Shaping a nanobody against a minor tail protein

The surface this nanobody covers on the minor tail protein of an unclassified Bendigovirus has several textures: an extended N-terminal segment, a helix rich in small side chains, a short strand, and an acidic stretch made mostly of loop. Every structure and every effect on binding described here comes from computation, not from an experiment.

The target sequence is: MTTTIRDAHAIRTALMNAYKPEINALKEALSARQAEGTEWTVTLELVAHGPAHSGVWDSHIQAKADNGEYIWFGNTMDGDLATSASDETGWIAAWYADDGECQLFTDPGSAYDTITKALDALV

The starting nanobody is: QVQLQESGGGLVQAGGSLRLSCAAAGRSLSDFAVGWFRQAPGKEREFVGTMSAGSDRTYYADSVKGRFIISRDNAKNTVYLQMNSLKPEDTAVYYCYALEKDRGMGRVKGYWGQGTQVTVSS

Folding the sequences together gives this model.
């Protein structure tokens, strides 16, 4: 019998591996900017949508700075991660303060063919 | 709602090969990221490999890289795991999975198959 995946670790692991090239490209691009003294950690982030055990998550590639600010990247219209080619609309990104307030985002109506182009478009 | 059914598990000698199948019904697997996890007795479920939707890119755990191959046949709505050079430590229940984006809400949902037992004798 087919069952819903309710374990966030399983979903995170599956998506992290599906997006490994993009995660690695982002790590490289951010390490080139670390001369400013900021250390970045790149992760696959899941945010529970509804109750924690519902089995539904919003998903993002996250770059988190050591000061708690973070950037979320997604490649769908909604800014989350596609699971099929038909959902892909190009990469977009948003930069958040450590309290979750959005500081910057890629231009509305624009989407980029690589995650690092979306990073560059922020600033 | 997708239904996933694994098959092809069994007992095999070390060094042997086995091909697992995961047939889907109700939905087309072309709309899903798909792959495999496994769970050995007394251990946590661990990632084996994944295939991206739409690009056929594959990624594998280091412990199986070079020995296991994921493929997809969209006409048969089936994903496969070809396991070669099997070792006793590959003994586990193998689960296929499928991930979809929940249309209109920007959400991901995932599904497990029931699992199929693979036992590799030394």
């Amino acid at each position: 019998m087919t069952t819903t995946i309710r374990d966030a670790h399983a979903i995170r692991t599956a998506l992290m591996n599906a997006y490994k090239p993009e995660i690695n490209a982002l790590k490289e691009a951010l390490s080139a900017r670390q001369a400013e003294g900021t250390e970045w950690t790149v992760t696959l982030e899941l945010v529970a949508h509804g109750p924690a055990h519902s089995g539904v998550w919003d998903s993002h590639i996250q770059a988190k700075a050591d000061n708690g600010e973070y950037i979320w990247f997604g490649n769908t219209m909604d800014g989350d991660l596609a699971t099929s080619a038909s959902d892909e609309t190009g990469w977009i990104a948003a930069w958040y303060a450590d309290d979750g307030e959005c500081q910057l985002f890629t231009d509305p109506g624009s989407a980029y063919d690589t995650i690092t182009k979306a990073l560059d478009a922020l600033v | 709602q997708v239904q996933l059914q694994e098959s092809g598990g069994g007992l095999v000698q070390a060094g042997g090969s086995l091909r697992l199948s995961c047939a889907a019904a109700g939905r087309s697997l072309s709309d899903f990221a798909v792959g495999w996890f496994r769970q050995a007795p007394g251990k946590e479920r661990e990632f084996v490999g994944t295939m991206s939707a739409g690009s056929d890119r594959t990624y594998y755990a280091d412990s199986v890289k070079g020995r296991f191959i994921i493929s997809r046949d969209n006409a048969k709505n089936t994903v496969y795991l070809q396991m070669n050079s099997l070792k006793p430590e590959d003994t586990a229940v193998y689960y296929c999975y499928a991930l979809e984006k929940d249309r209109g809400m920007g959400r991901v949902k995932g599904y497990w198959g029931q699992g199929t037992q693979v036992t590799v004798s030394s």

Numbering runs sequentially along each chain, without an antibody scheme. The binder's framework and CDR2 lie against the helix, while CDR3 reaches all of these surfaces. Each candidate is built on the working design, the best so far, and compared with it.

The variant with G110→L and Y111→W shows greatly reduced predicted binding. In CDR3, G110 makes a backbone-to-backbone hydrogen bond with target I5, and Y111 rests on target T2. The candidate has no reliable placement, perhaps because added bulk crowds this close approach.

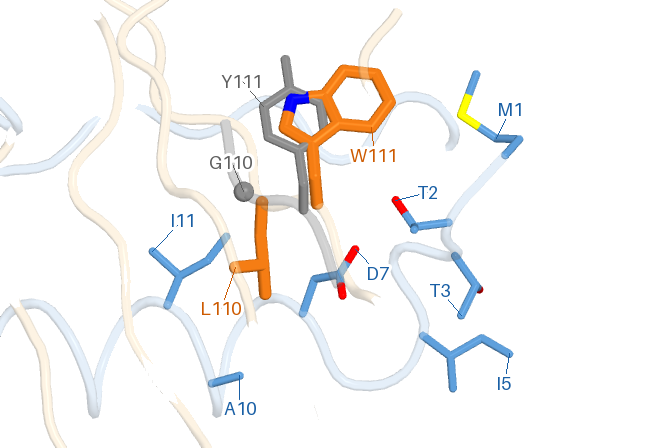
G110→L and Y111→W near target T2 and I5, with old side chains gray, new ones orange and target residues blue. Here and below, any dashes link polar atoms that lie close in one sampled model; only those that persist from model to model count as bonds in the text.

Modeled next are T50→Y and A53→L, which appear to impair binding severely. These small CDR2 residues originally touch the target, T50 at N17 and A18, and A53 at S84. Larger side chains may not fit, though neither replacement is tested alone.

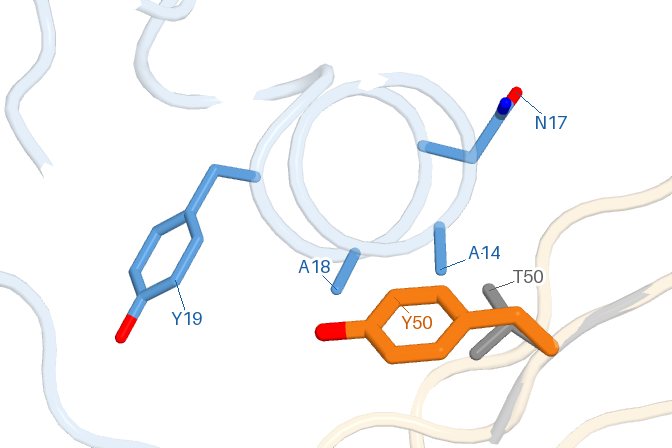
T50→Y overlaid on the earlier pose, near target N17 and A18.

The computed verdict on R57→D with G110→I is much weaker binding. R57 in CDR2 forms a salt bridge with target E22, so aspartate would bring like charges together. Isoleucine could also disturb the backbone bond to target I5.

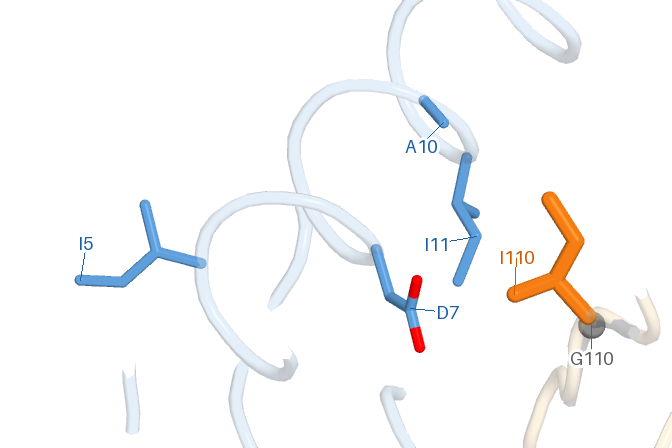
G110→I beside target I5, D7, A10 and I11.

Computationally, the binder carrying F32→Y and V108→W binds far less favorably than the working design. F32 in CDR1 only grazes the target, but V108 in CDR3 nestles against target L15 and W57 and pairs its backbone with W57. That makes the bulky tryptophan the likelier cause.

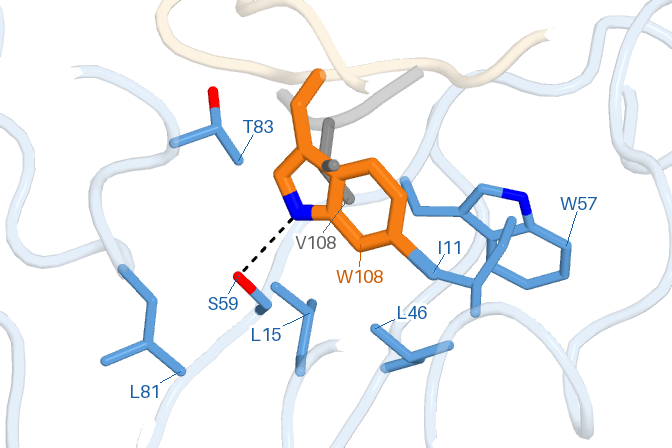
V108→W among target I11, L15, W57 and L81.

V108→F alone is predicted to render the binder far less potent, and no convincing complex emerges. Phenylalanine is hydrophobic like valine, so the trouble beside target L15 and W57 is probably size or shape, which fits the tryptophan result too.

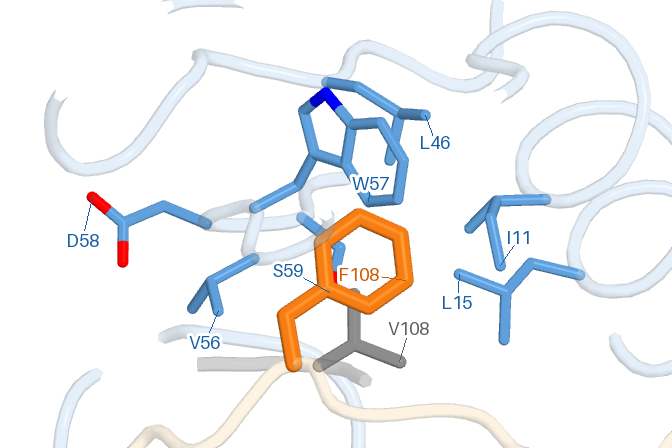
V108→F overlaid on the earlier pose, near target L15 and W57.

The G110→F variant shows sharply reduced binding in the model. Changing this glycine is therefore enough to do damage. Having no side chain probably lets it draw close enough to pair with the backbone of target I5.

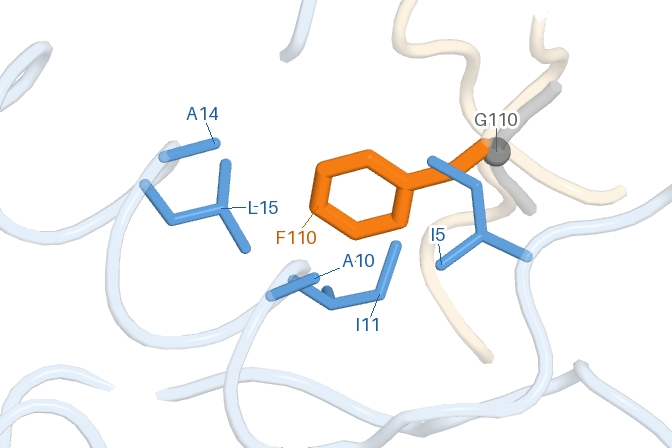
G110→F superposed on the earlier pose, near target I5, A10 and I11.

Modeled together, D31→P and R107→K appear to impair binding greatly. D31 in CDR1 is peripheral, whereas R107 in CDR3 lies against target H49 and V56 and has a backbone hydrogen bond to target D80. Lysine keeps the charge but lacks arginine's flat end group, and proline may distort CDR1.

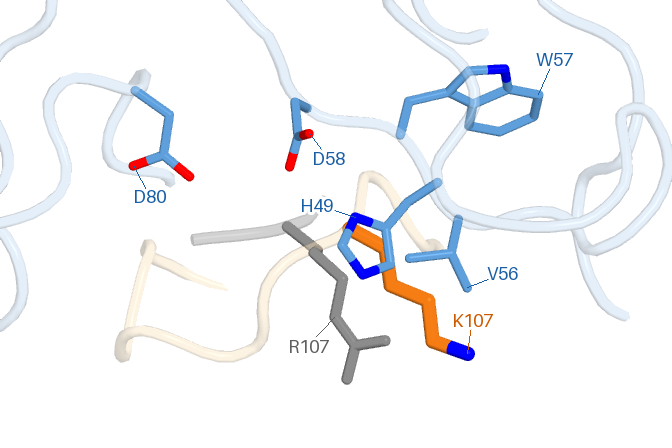
R107→K overlaid on the earlier pose, near target H49, V56 and D80.

The predicted verdict on L99→M with M105→R is reduced binding. Within CDR3, L99 meets target L15, while M105 only brushes target H49 and D78. Flexible methionine may fill leucine's space less well, but the candidate's placement is too uncertain to show a cause.

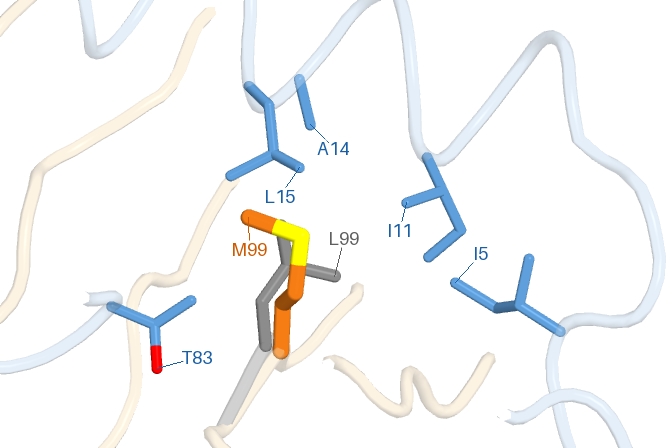
L99→M near target I11, A14 and L15.

Computationally, the binder carrying G106→L and G110→R falls far behind the working design. Both CDR3 glycines make backbone hydrogen bonds, to target D78 and I5 respectively. Large side chains may prevent the loop from taking the shape those bonds need.

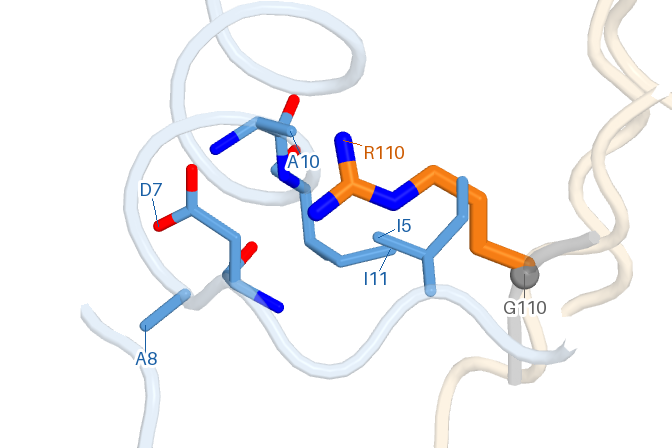
G110→R superposed on the earlier pose, near target I5 and D7.

K101→R is predicted to render the binder more potent. This CDR3 lysine already forms salt bridges with target D78 and D80. Arginine keeps both, along with the backbone bond to target T83, and adds a salt bridge to target D87 and a hydrogen bond to target T76. Its broad guanidinium group seems well suited to spanning clustered carboxylates. Nearby, binder R103 gains a hydrogen bond to target S86 and a salt bridge to target D87, while binder G106 loses its bond to target D78. This candidate becomes the working design.

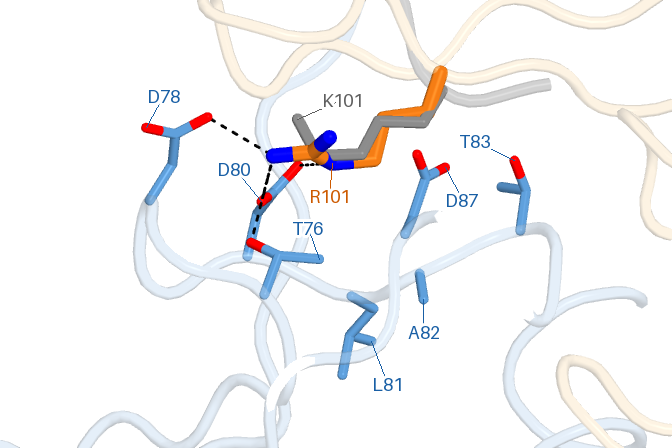
K101→R among target T76, D78, D80 and D87.

The variant with A33→Y and T50→L shows greatly reduced predicted binding. A33 in CDR1 sits against target T83, backbone bonded to backbone, and binder T50 touches the helix at N17 and A18. Once more, enlarging small residues may hold the surfaces apart.

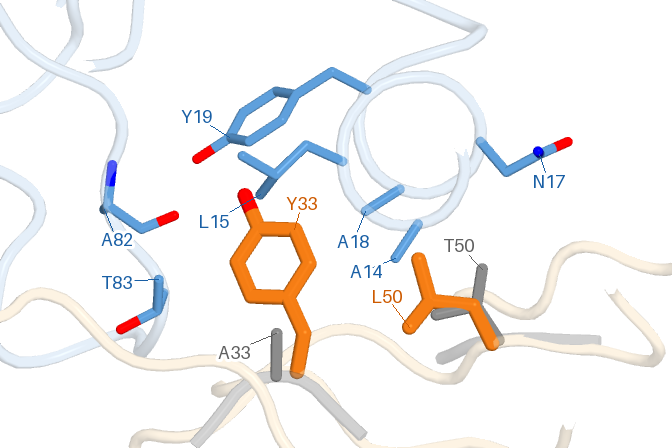
A33→Y and T50→L overlaid on the earlier pose, near target N17, A18 and T83.

Modeled on its own, Y97→W appears to impair binding severely. Y97 in CDR3 lies against A14 of the target helix. A small alanine lets a ring come close, and the wider indole probably cannot settle in the same space.

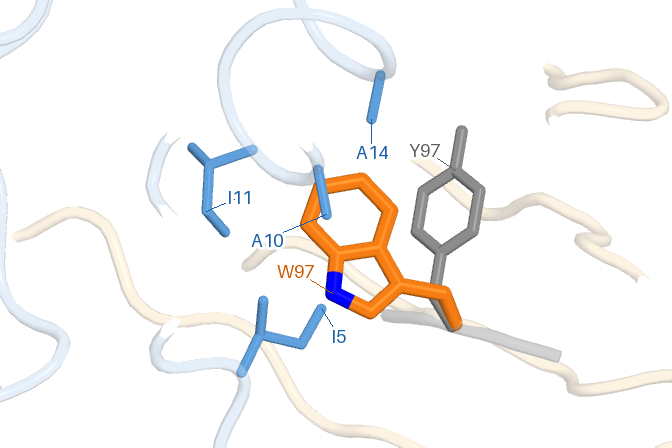
Y97→W superposed on the earlier pose, near target A10, I11 and A14.

The computed verdict on G54→S with R103→P is much weaker binding. G54 in CDR2 scarcely reaches target A85, while proline in CDR3 cannot reproduce the bonds from R103 to target S86 and D87. Either replacement could also reshape its loop, and no dependable structure separates these possibilities.

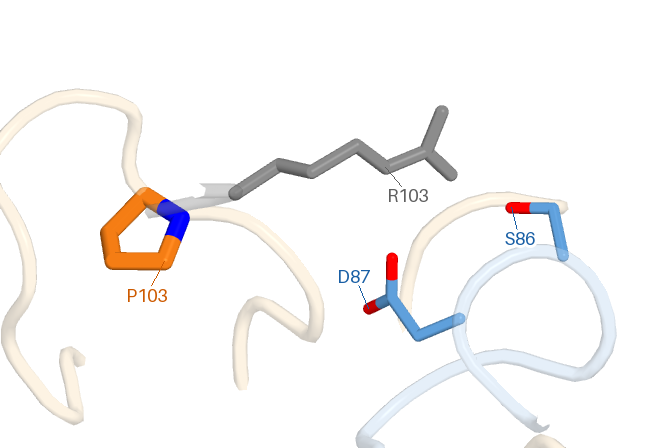
R103→P overlaid on the earlier pose, near target S86 and D87.

Computationally, the binder carrying A53→P and R103→P binds more favorably than the working design. Here A53 only skims target T83, whereas P53 fits against target Y19, A82, T83 and S84. Binder P103 gives up the bonds to target S86 and D87 and just grazes target D78. The compact ring at position 53 plausibly drives the gain, although it is never tested alone. Evidently R103 is dispensable in this setting, which casts some suspicion on G54→S in the previous candidate. Both prolines join R101 in the working design.

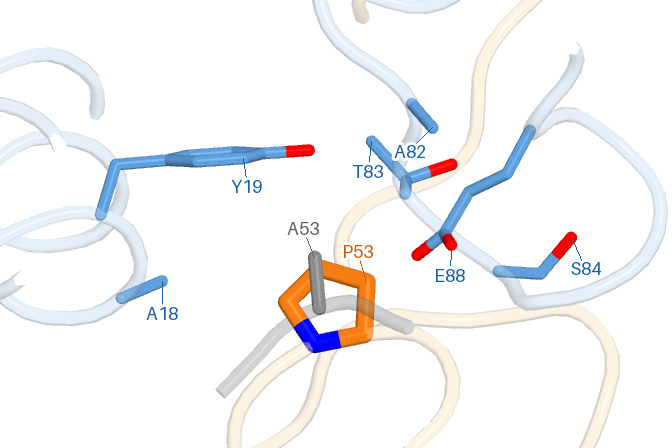
A53→P beside target Y19, A82, T83 and S84.

G110→V with Y111→R is predicted to render the binder less potent. Valine touches target D7 and I11 but loses the backbone bond to target I5, and arginine finds no steady partner where tyrosine rested on target T2. Among other shifts, binder L4 loses its backbone bond to target T2, and binder R45 comes close to the like-charged target R6. The new packing seems a poor trade for a looser hold on the N-terminal segment.

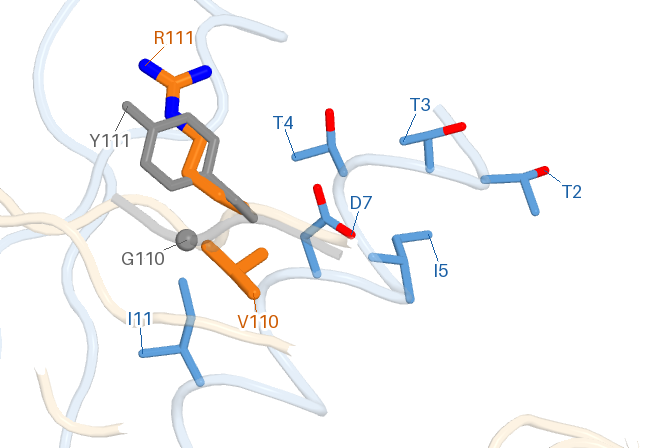
G110→V and Y111→R near target T2, I5, D7 and I11.

The variant with L99→N and R107→F shows sharply reduced computed binding. Asparagine puts a polar group where leucine met hydrophobic target L15. Binder R107 now hydrogen bonds to target H49 as well as lying against it, and phenylalanine cannot supply that bond. Either loss could matter.

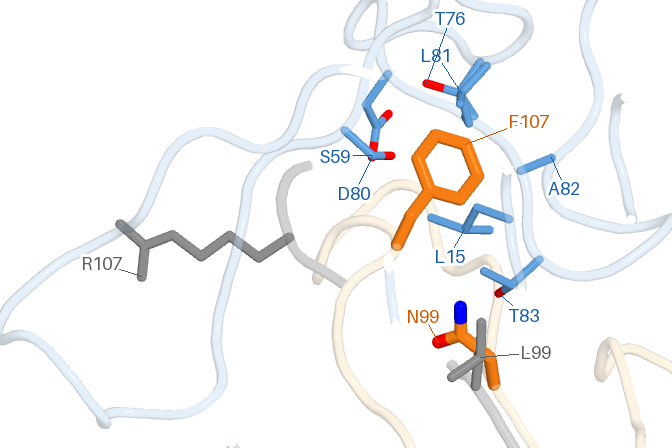
L99→N and R107→F overlaid on the earlier pose, near target L15, D80 and L81.

Modeled next is S30→R, which appears to leave binding about the same. Old and new side chains alike make only marginal contact with target S84, so this CDR1 position seems to offer little purchase. The working design keeps serine.

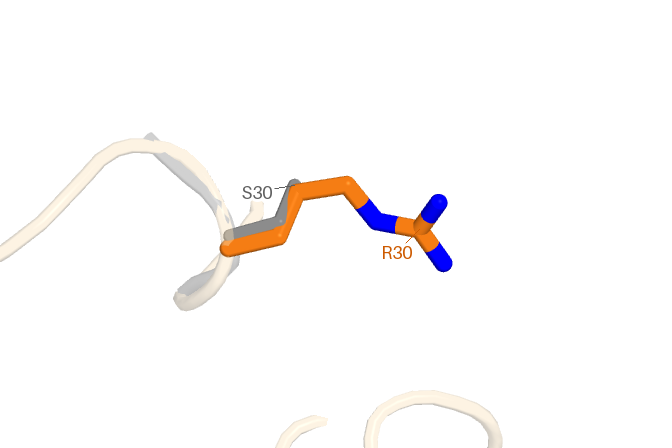
S30→R, with no target residue close enough to be drawn.

The predicted verdict on A33→T with Y97→F is greatly reduced binding. Branched threonine may crowd the backbone pairing with target T83. Phenylalanine keeps the ring that meets target A14 but drops the hydroxyl. The contacts do not reveal which change matters.

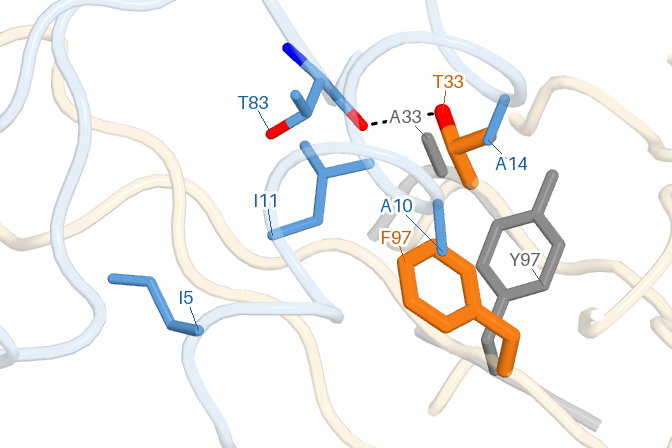
A33→T and Y97→F near target A14 and T83.

The best design overall carries A53→P, K101→R and R103→P. It is predicted to bind far better than the start, with moderate confidence in the modeled interface.

Its sequence is: QVQLQESGGGLVQAGGSLRLSCAAAGRSLSDFAVGWFRQAPGKEREFVGTMSPGSDRTYYADSVKGRFIISRDNAKNTVYLQMNSLKPEDTAVYYCYALERDPGMGRVKGYWGQGTQVTVSS

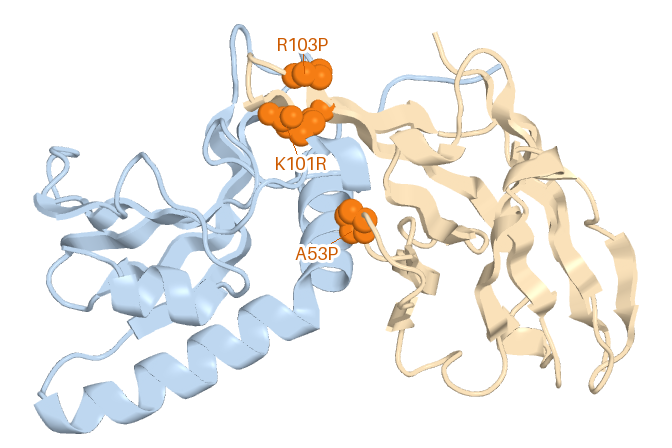
The whole final complex, with the target pale blue, the binder pale orange and the side chains changed from the start as orange spheres.

The predictions favor a binder that meets the target's acidic cluster of D78, D80 and D87 with arginine at position 101. They also favor a compact proline at binder position 53, against target Y19 and A82 to S84, at least alongside proline at 103. Backbone pairing carries much of the remaining interface, joining binder A33, V108, G110 and W112 to target T83, W57, I5 and T3 respectively. Single replacements support keeping glycine at 110, modestly sized valine at 108 and tyrosine at 97.

Paired replacements suggest, less firmly, keeping small residues at binder positions 33 and 50, leucine at 99, and the arginines at 57 and 107 that face target E22 and H49. The main thing to avoid is extra bulk where the backbones meet or where the binder already lies close against the helix.